The target is hypoxia-inducible factor-proline dioxygenase, from Catarrhini.

Target sequence: MVACYPGNGTGYVRHVDNPNGDGRCVTCIYYLNKDWDAKVSGGILRIFPEGKAQFADIEPKFDRLLFFWSDRRNPHEVQPAYATRYAITVWYFDADERARAKVKYLTGEKGVRVELNKPSDSVGKDVF

Starting nanobody (VHH), numbered sequentially along the chain: QVQLQESGGGLVQPGGSLRLSCAASGFTFSLSEMSWVRQAPGEGREWVSDIGPIGLQTFYADSVKGRFTIARDNVKNTLYLLMDSLKSDDTAVYYCARTEFDEETGWFNIFAHWGQGTQVTVSS

Modelled complex:
Amino acid sequence: MVACYPGNGTGYVRHVDNPNGDGRCVTCIYYLNKDWDAKVSGGILRIFPEGKAQFADIEPKFDRLLFFWSDRRNPHEVQPAYATRYAITVWYFDADERARAKVKYLTGEKGVRVELNKPSDSVGKDVF
Amino acid sequence: QVQLQESGGGLVQPGGSLRLSCAASGFTFSLSEMSWVRQAPGEGREWVSDIGPIGLQTFYADSVKGRFTIARDNVKNTLYLLMDSLKSDDTAVYYCARTEFDEETGWFNIFAHWGQGTQVTVSS
Repeated sequence: MVACYPGNGTGYVRHVDNPNGDGRCVTCIYYLNKDWDAKVSGGILRIFPEGKAQFADIEPKFDRLLFFWSDRRNPHEVQPAYATRYAITVWYFDADERARAKVKYLTGEKGVRVELNKPSDSVGKDVF
Repeated sequence: QVQLQESGGGLVQPGGSLRLSCAASGFTFSLSEMSWVRQAPGEGREWVSDIGPIGLQTFYADSVKGRFTIARDNVKNTLYLLMDSLKSDDTAVYYCARTEFDEETGWFNIFAHWGQGTQVTVSS
């Protein structure tokens, strides 16, 4: 997924990419923002690794490649951004988990979608 | 408007081979996860195979592993299913389906769009 995010002071609330078994196992983000200065433009990705009291802050700098587990191990948020922020997001799937998600849909379980954190904590997609 | 059109079905003997095609339009094919799903007469739909947007990740139901190969051509906007070592149990209508990612919710709309299907019949 290739995305361009407006720098109008929006961010994204804390969420997990794959909280409920949709098959995503690794989130890969490639940042495209030359000369990004988070002190001026914001847009920091803040990750709250499971079992840690502290968080990690990652600036969306040009040529930065970021990998993290997509499940509940890495809740994260995007702080407000005041410049246009560009990123490519790729998800790697676990084969068995993805297959189970597809089978759940076809067997009539609540499978129109694989469950995620509620959208009320997110303003559209903001990929990290 | 999303359109998916399958072709390549037919009658084949056990042990035979077929190649199914699905022509896609009305969306960015190279950004979509694509699937094959089949339905035998009087049965529910069975997931067969998935392929990621750029073709790097492929997944198969256990019932077809080692016999079926999913492929895509992002220049021609075409999805393929290569079926080898066909069995009578493979007799079904085969559908091409698109799963989309809803950027607003962070959810996958699994099998959001479907083709009309193509009949595959494996019979001696």

All structures and binding changes here are computed predictions, unconfirmed by measurement.

## Mutant 1: positions 108 and 111

The binder takes two CDR3 replacements, F to N at position 108 and F to D at position 111, and predicted binding declines. In the parent sequence, F108 lies against target D22, R24 and F93, and F111 against target K102, Y105 and L106. The mutant cannot be placed reliably. Losing both rings probably removes useful packing, though I cannot divide the blame, and neither replacement is kept.

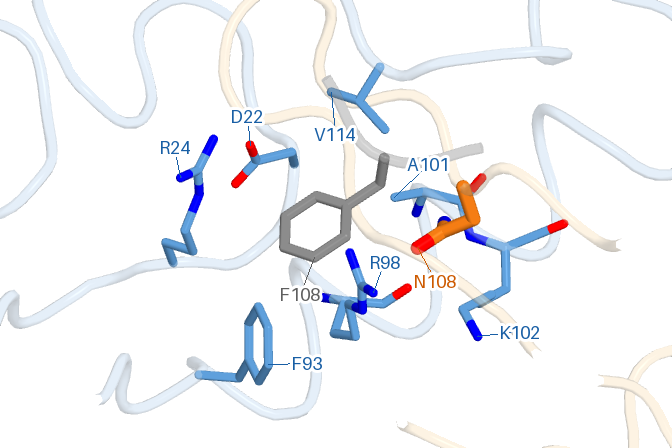
F to N at position 108, overlaid on the parent's pose, with the old side chain gray, the new one orange, and target residues including D22, R24 and F93 blue. Only one of the repeated predictions is pictured each time, with dashes for its possible hydrogen bonds; some don't hold up in repeat predictions, and the text doesn't count them.

## Mutant 2: position 106

With G to M at position 106, modelled affinity falls below that of the parent sequence. The backbone of this CDR3 glycine hydrogen-bonds to target R24. The mutant gives no trustworthy pose, so I can only suggest that a long side chain crowds the site or reshapes the loop. Glycine stays.

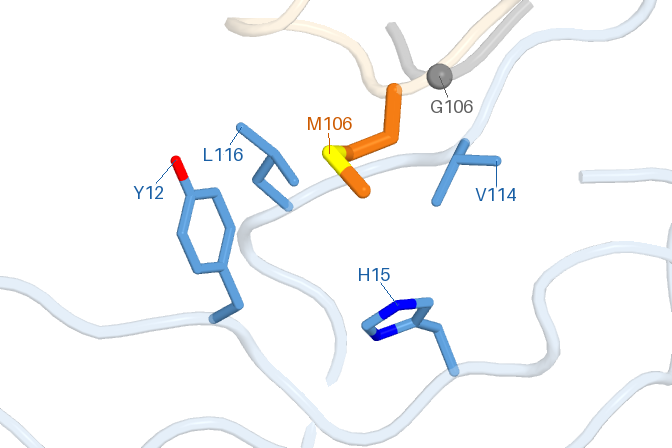
G to M at position 106, with target Y12, H15, V114 and L116.

## Mutant 3: position 55

In a word, the prediction for G to T at position 55 is better. The CDR2 glycine has no steady partner, whereas threonine rests on Y92 in a target strand. The pose shifts, and binder I54 picks up target V90. A small branched side chain plausibly fills empty space along the strand, and this mutant becomes the parent sequence.

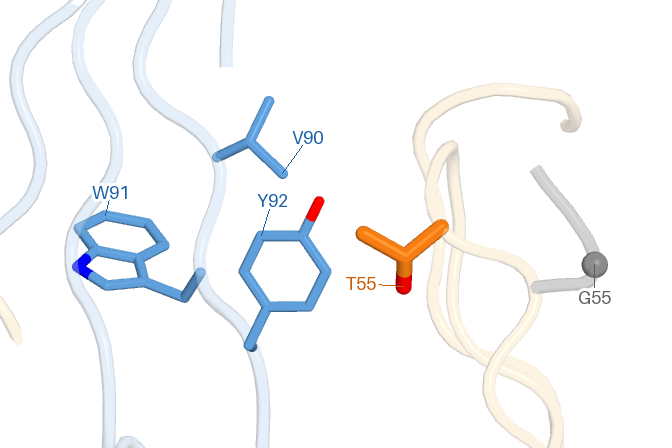
G to T at position 55, with target V90, W91 and Y92 and the old binder overlaid on the new pose.

## Mutant 4: position 99

The replacement is T to D at position 99, and predicted binding is essentially unchanged. A hydrogen bond to target K102 gives way to salt bridges with target R98 and K102, while binder W114 gains target L106. Binder E33 and D50 already pair with this basic patch, so another acid may only just repay the cost of shedding its water. T99 is retained.

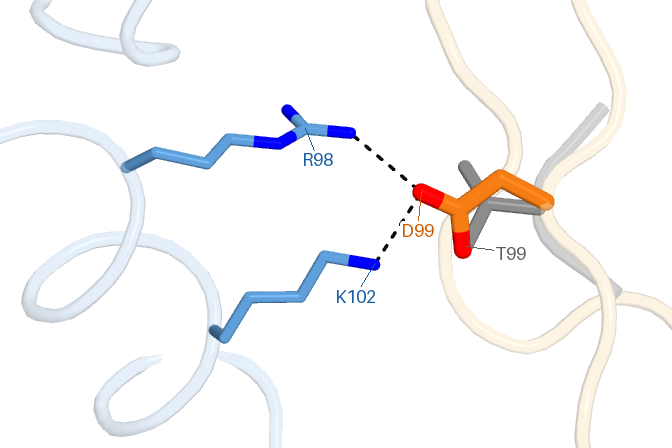
T to D at position 99, with target R98 and K102.

## Mutant 5: positions 52 and 107

With G to M at position 52 and W to Y at position 107, computed affinity improves. Where glycine had no stable contact, M52 reaches target F93 and R98. Y107 lies against target R113, whereas the parent's W107 only grazes target N20. Binder W114 also gains target L106, and binder T99 loses its hydrogen bond to target K102. Flexible, nonpolar methionine should suit a ring and an arginine's aliphatic stem, but either replacement could be responsible. Both are carried forward.

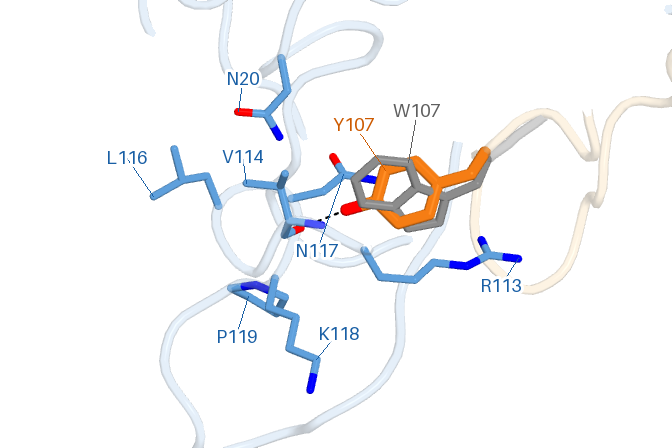
W to Y at position 107, with target residues including N20 and R113.

## Mutant 6: position 108

My summary of the prediction for F to D at position 108 is much worse. The parent's ring sits among target D22, R24, F93 and R98. Aspartate instead forms salt bridges with target R98 and K102, and the pose moves. New contacts appear, including binder K65 with target D96, but binder S35 loses target K102, and binder F101 and E103 leave target M1. The added charge pairs apparently cannot make up for the ring, so F108 stays.

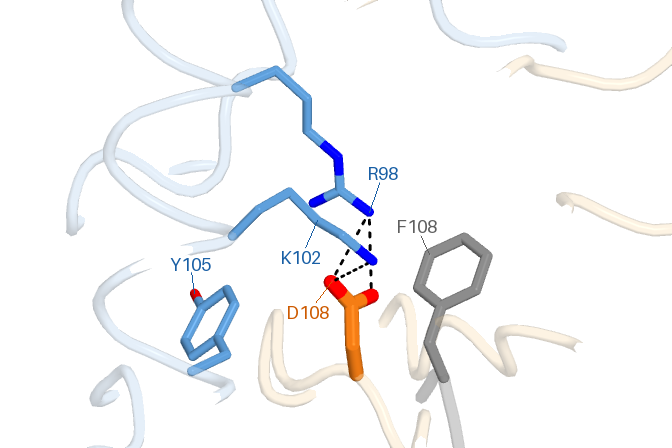
F to D at position 108, with target R98, K102 and Y105 and the old binder overlaid on the new pose.

## Mutant 7: position 108

Here the change is F to Q at position 108, and the predicted outcome is a steep decline. Glutamine merely brushes target D22, Y105 and V112 through V114, giving up the ring's packing, and binder F101 loses target M1. Since a neutral side chain also fares badly, I suspect the missing ring matters more than aspartate's charge did. The parent sequence stands.

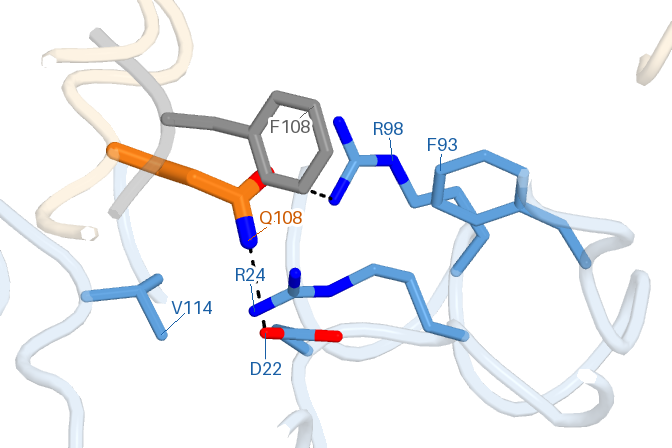
F to Q at position 108, with target D22, R24, F93, R98 and V114.

## Mutant 8: position 101

In silico, F to I at position 101 lowers affinity relative to the parent sequence. This CDR3 phenylalanine spans the target strand residues M1 and W91, while isoleucine holds only W91. The shorter, branched side chain seems to lack the reach, and it is not kept.

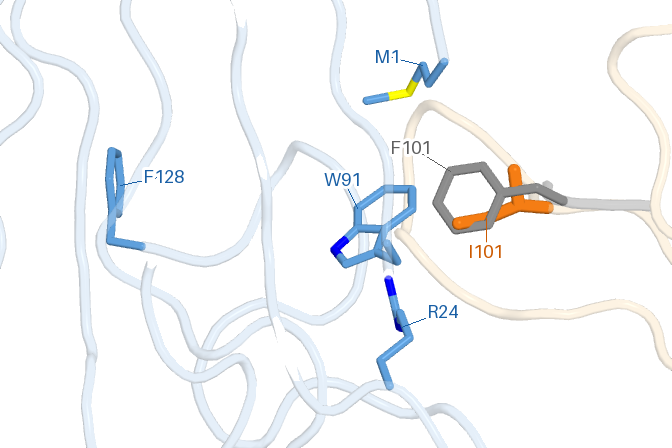
F to I at position 101, with target M1, R24, W91 and F128.

## Mutant 9: positions 105 and 111

For T to L at position 105 with F to Y at position 111, the computed verdict is worse. Residue 105 only skims the target in either form. Y111 preserves the packing on target K102, Y105 and L106 and adds a hydrogen bond to the K102 backbone. Binder T99 regains target K102, but binder Y107 loses target R113. These contacts do not clearly explain the decline, and the pair is dropped.

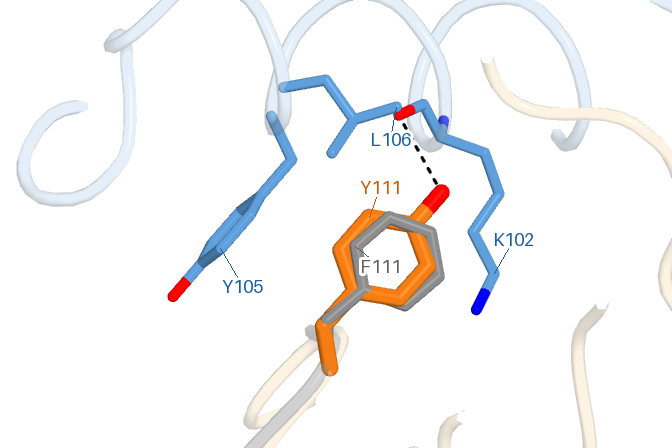
F to Y at position 111, with target K102, Y105 and L106.

## Mutant 10: positions 105 and 111

The binder receives T to H at position 105 and F to M at position 111, and predicted binding drops sharply. H105 loses even threonine's glancing contacts, while M111 keeps target L106 but lets go of K102 and Y105. In the shifted pose, binder T99 gains target K102, binder S35 loses it, and binder F101 leaves target M1. A ring probably covers this helix better, although the histidine may contribute to the loss. Neither is adopted.

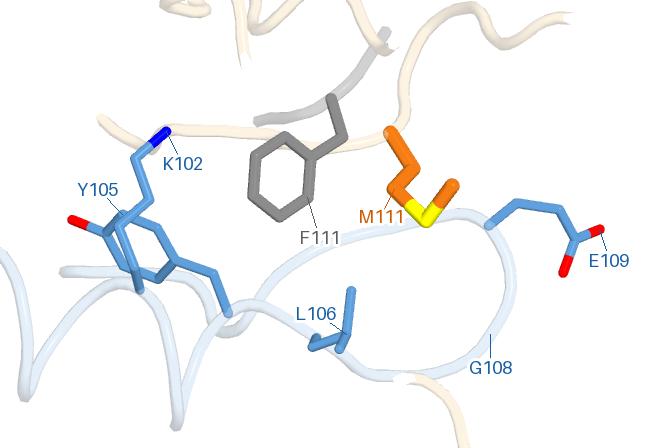
F to M at position 111, with target residues including K102, Y105 and L106.

## Mutant 11: positions 33 and 50

With E to N at position 33 and D to Q at position 50, modelled affinity falls far below the parent's. E33 in CDR1 forms salt bridges with target R98 and K102, and D50 in CDR2 with K102. The mutant has no dependable pose. Neutral amides cannot balance those positive charges, which is the likely trouble, though the pair does not tell us which acid matters more. Both acids stay.

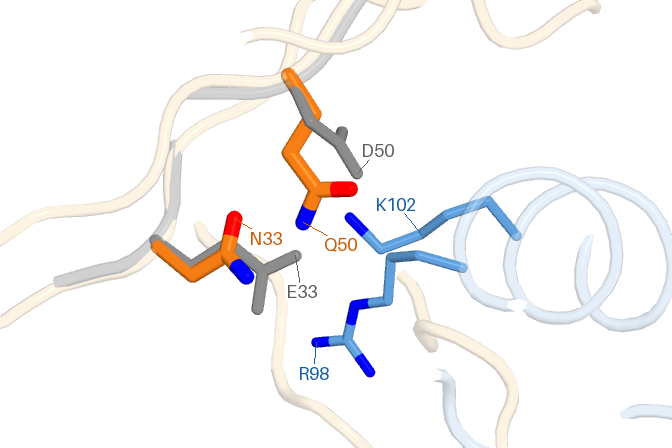
E to N at position 33 and D to Q at position 50, overlaid on the parent's pose, with target R98 and K102.

## Mutant 12: position 101

The one-word prediction for F to M at position 101 is worse. Methionine still touches both target M1 and W91, although binder V37 slips off target L106. Reach alone therefore seems insufficient. Taken with the isoleucine result, this suggests that a flat, rigid ring fits the patch better than an aliphatic chain, and F101 remains.

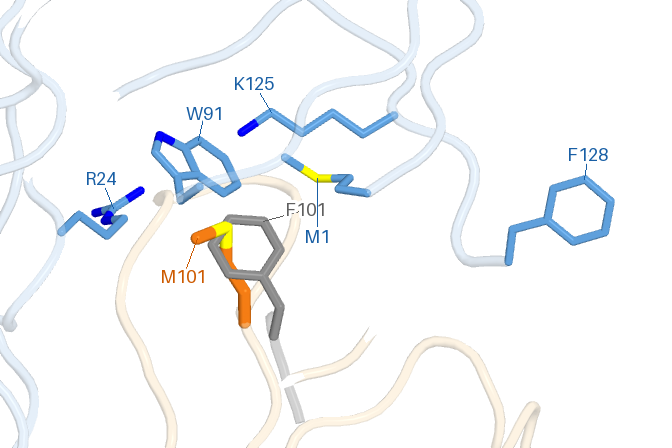
F to M at position 101, with target residues including M1 and W91.

## Mutant 13: positions 107 and 108

The replacements are Y to D at position 107 and F to M at position 108, and the outcome is a large decline in predicted binding. D107 gives up tyrosine's contact with target R113, and M108 retains only target R24 from the ring's surroundings. Binder T99 recovers its bond to target K102. The result fits a need for phenylalanine at 108 without isolating it, and both replacements are discarded.

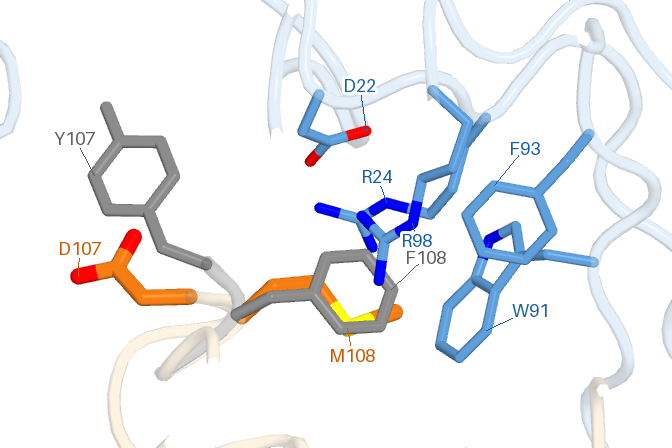
Y to D at position 107 and F to M at position 108, with target residues including R24 and F93 and the old binder overlaid on the new pose.

## Mutant 14: position 108

Computed affinity for F to T at position 108 is far lower than for the parent sequence. Threonine makes no lasting contact, presumably being too small to bridge target D22, R24, F93 and R98. The pose shifts: binder S35 and E103 lose target K102 and M1 respectively, and binder Y107 trades target R113 for Y105. F108 is kept.

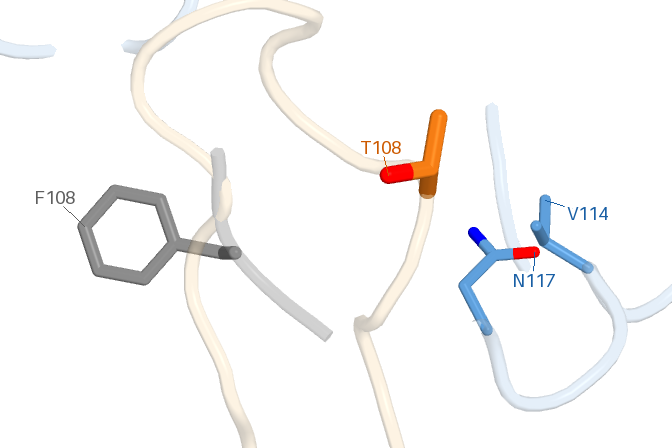
F to T at position 108, with target V114 and N117 and the old binder overlaid on the new pose.

## Mutant 15: position 110

I would sum up the prediction for I to Y at position 110 as better. Isoleucine lies on the target helix at A101, K102 and Y105. Tyrosine gives up A101, keeps the other two, and both packs against and hydrogen-bonds to target R98. A ring with a polar tip seems well matched to long side chains with nonpolar stems and charged ends. This becomes the parent sequence.

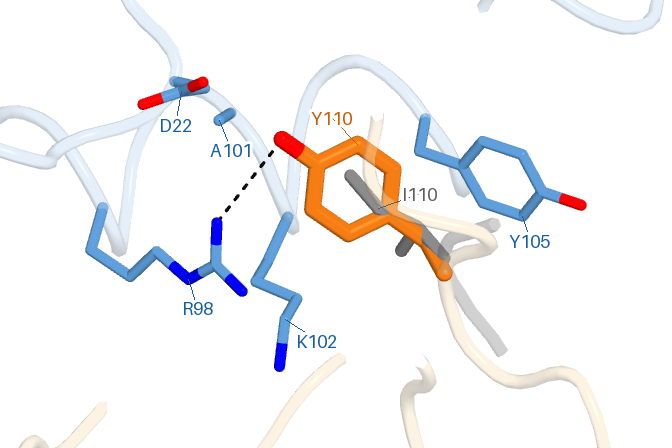
I to Y at position 110, with target D22, R98, A101, K102 and Y105.

## Mutant 16: positions 57 and 101

The binder takes Q to S at position 57 and F to W at position 101, and predicted binding declines. Serine loses glutamine's packing on target Y92 and F93 and its hydrogen bond to the F93 backbone. W101 keeps target M1 and W91 and adds D126. Despite some gains elsewhere, binder M52, I54 and F59 lose target R98, V90 and F93 respectively. I suspect a loosened CDR2, but tryptophan's bulk could also matter. Neither goes forward.

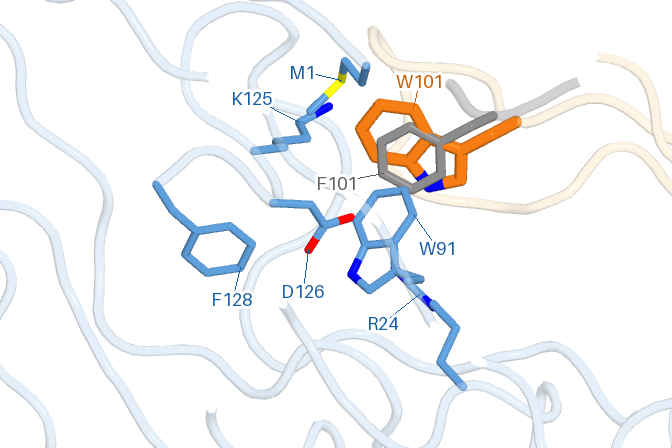
F to W at position 101, with target residues including M1, W91 and D126.

## Mutant 17: positions 55 and 101

With T to F at position 55 and F to Y at position 101, modelled affinity is on par with the parent sequence. F55 extends beyond target Y92 to C28, V90 and W91, while Y101 preserves the contacts with target M1 and W91. Both may be tolerated, or a gain at one may cancel a loss at the other. The parent sequence is unchanged.

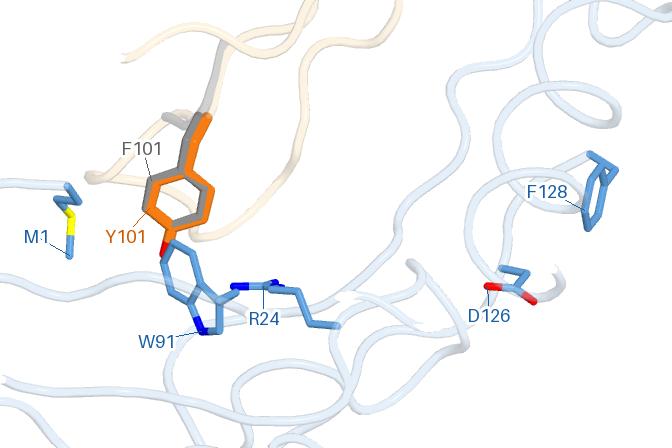
F to Y at position 101, with target residues including M1 and W91.

## Mutant 18: position 35

For S to R at position 35, the computed verdict is much worse. The small CDR1 serine hydrogen-bonds to target K102, and with arginine no convincing pose emerges. A bulky cation would plausibly crowd and repel that lysine, so serine stays.

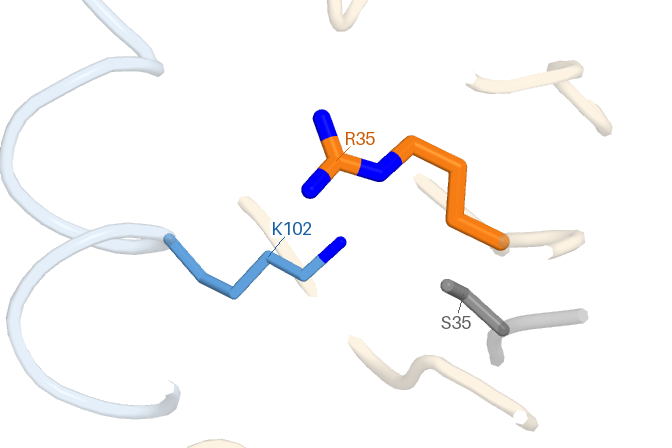
S to R at position 35, with target K102.

## What the target wants

The best design is mutant 15, which combines G to M at position 52, G to T at position 55, W to Y at position 107 and I to Y at position 110. It is predicted to bind far better than the start, with moderate confidence in the modelled interface.

Final sequence: QVQLQESGGGLVQPGGSLRLSCAASGFTFSLSEMSWVRQAPGEGREWVSDIMPITLQTFYADSVKGRFTIARDNVKNTLYLLMDSLKSDDTAVYYCARTEFDEETGYFNYFAHWGQGTQVTVSS

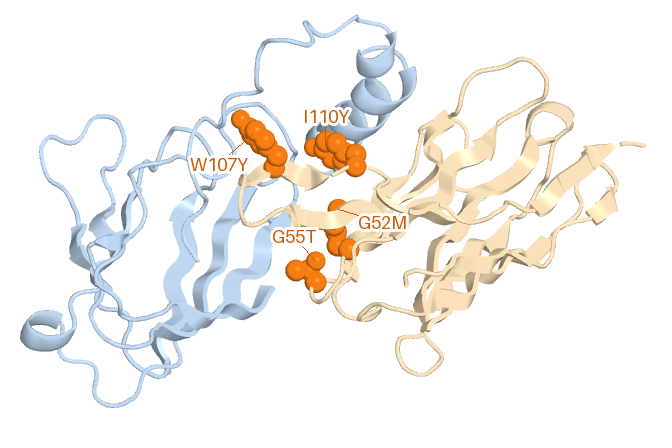
The whole final complex, with the target pale blue, the binder pale orange and the side chains that differ from the start as orange spheres.

At the target helix, the predictions favor meeting R98 and K102 with acids at binder positions 33 and 50 and a small hydrogen-bonding residue at 35. Binder Y110 and F111 lay rings along that helix, while framework V37, R45 and W114 cover target L106.

Along the target strand from V90 to F93, they favor a filled-out CDR2, with M52, I54, T55 and F59 supplying packing and Q57 bonding to the backbone. In CDR3, they favor glycine at 106, phenylalanine or possibly tyrosine at 101, and most consistently phenylalanine at 108, where the target's loop, strand and helix meet.

They argue against polar replacements at binder position 108, aliphatic ones at 101, arginine at 35, and neutralizing 33 and 50 together. Extra salt bridges alone bring no predicted gain here, least of all when they cost a well-seated ring.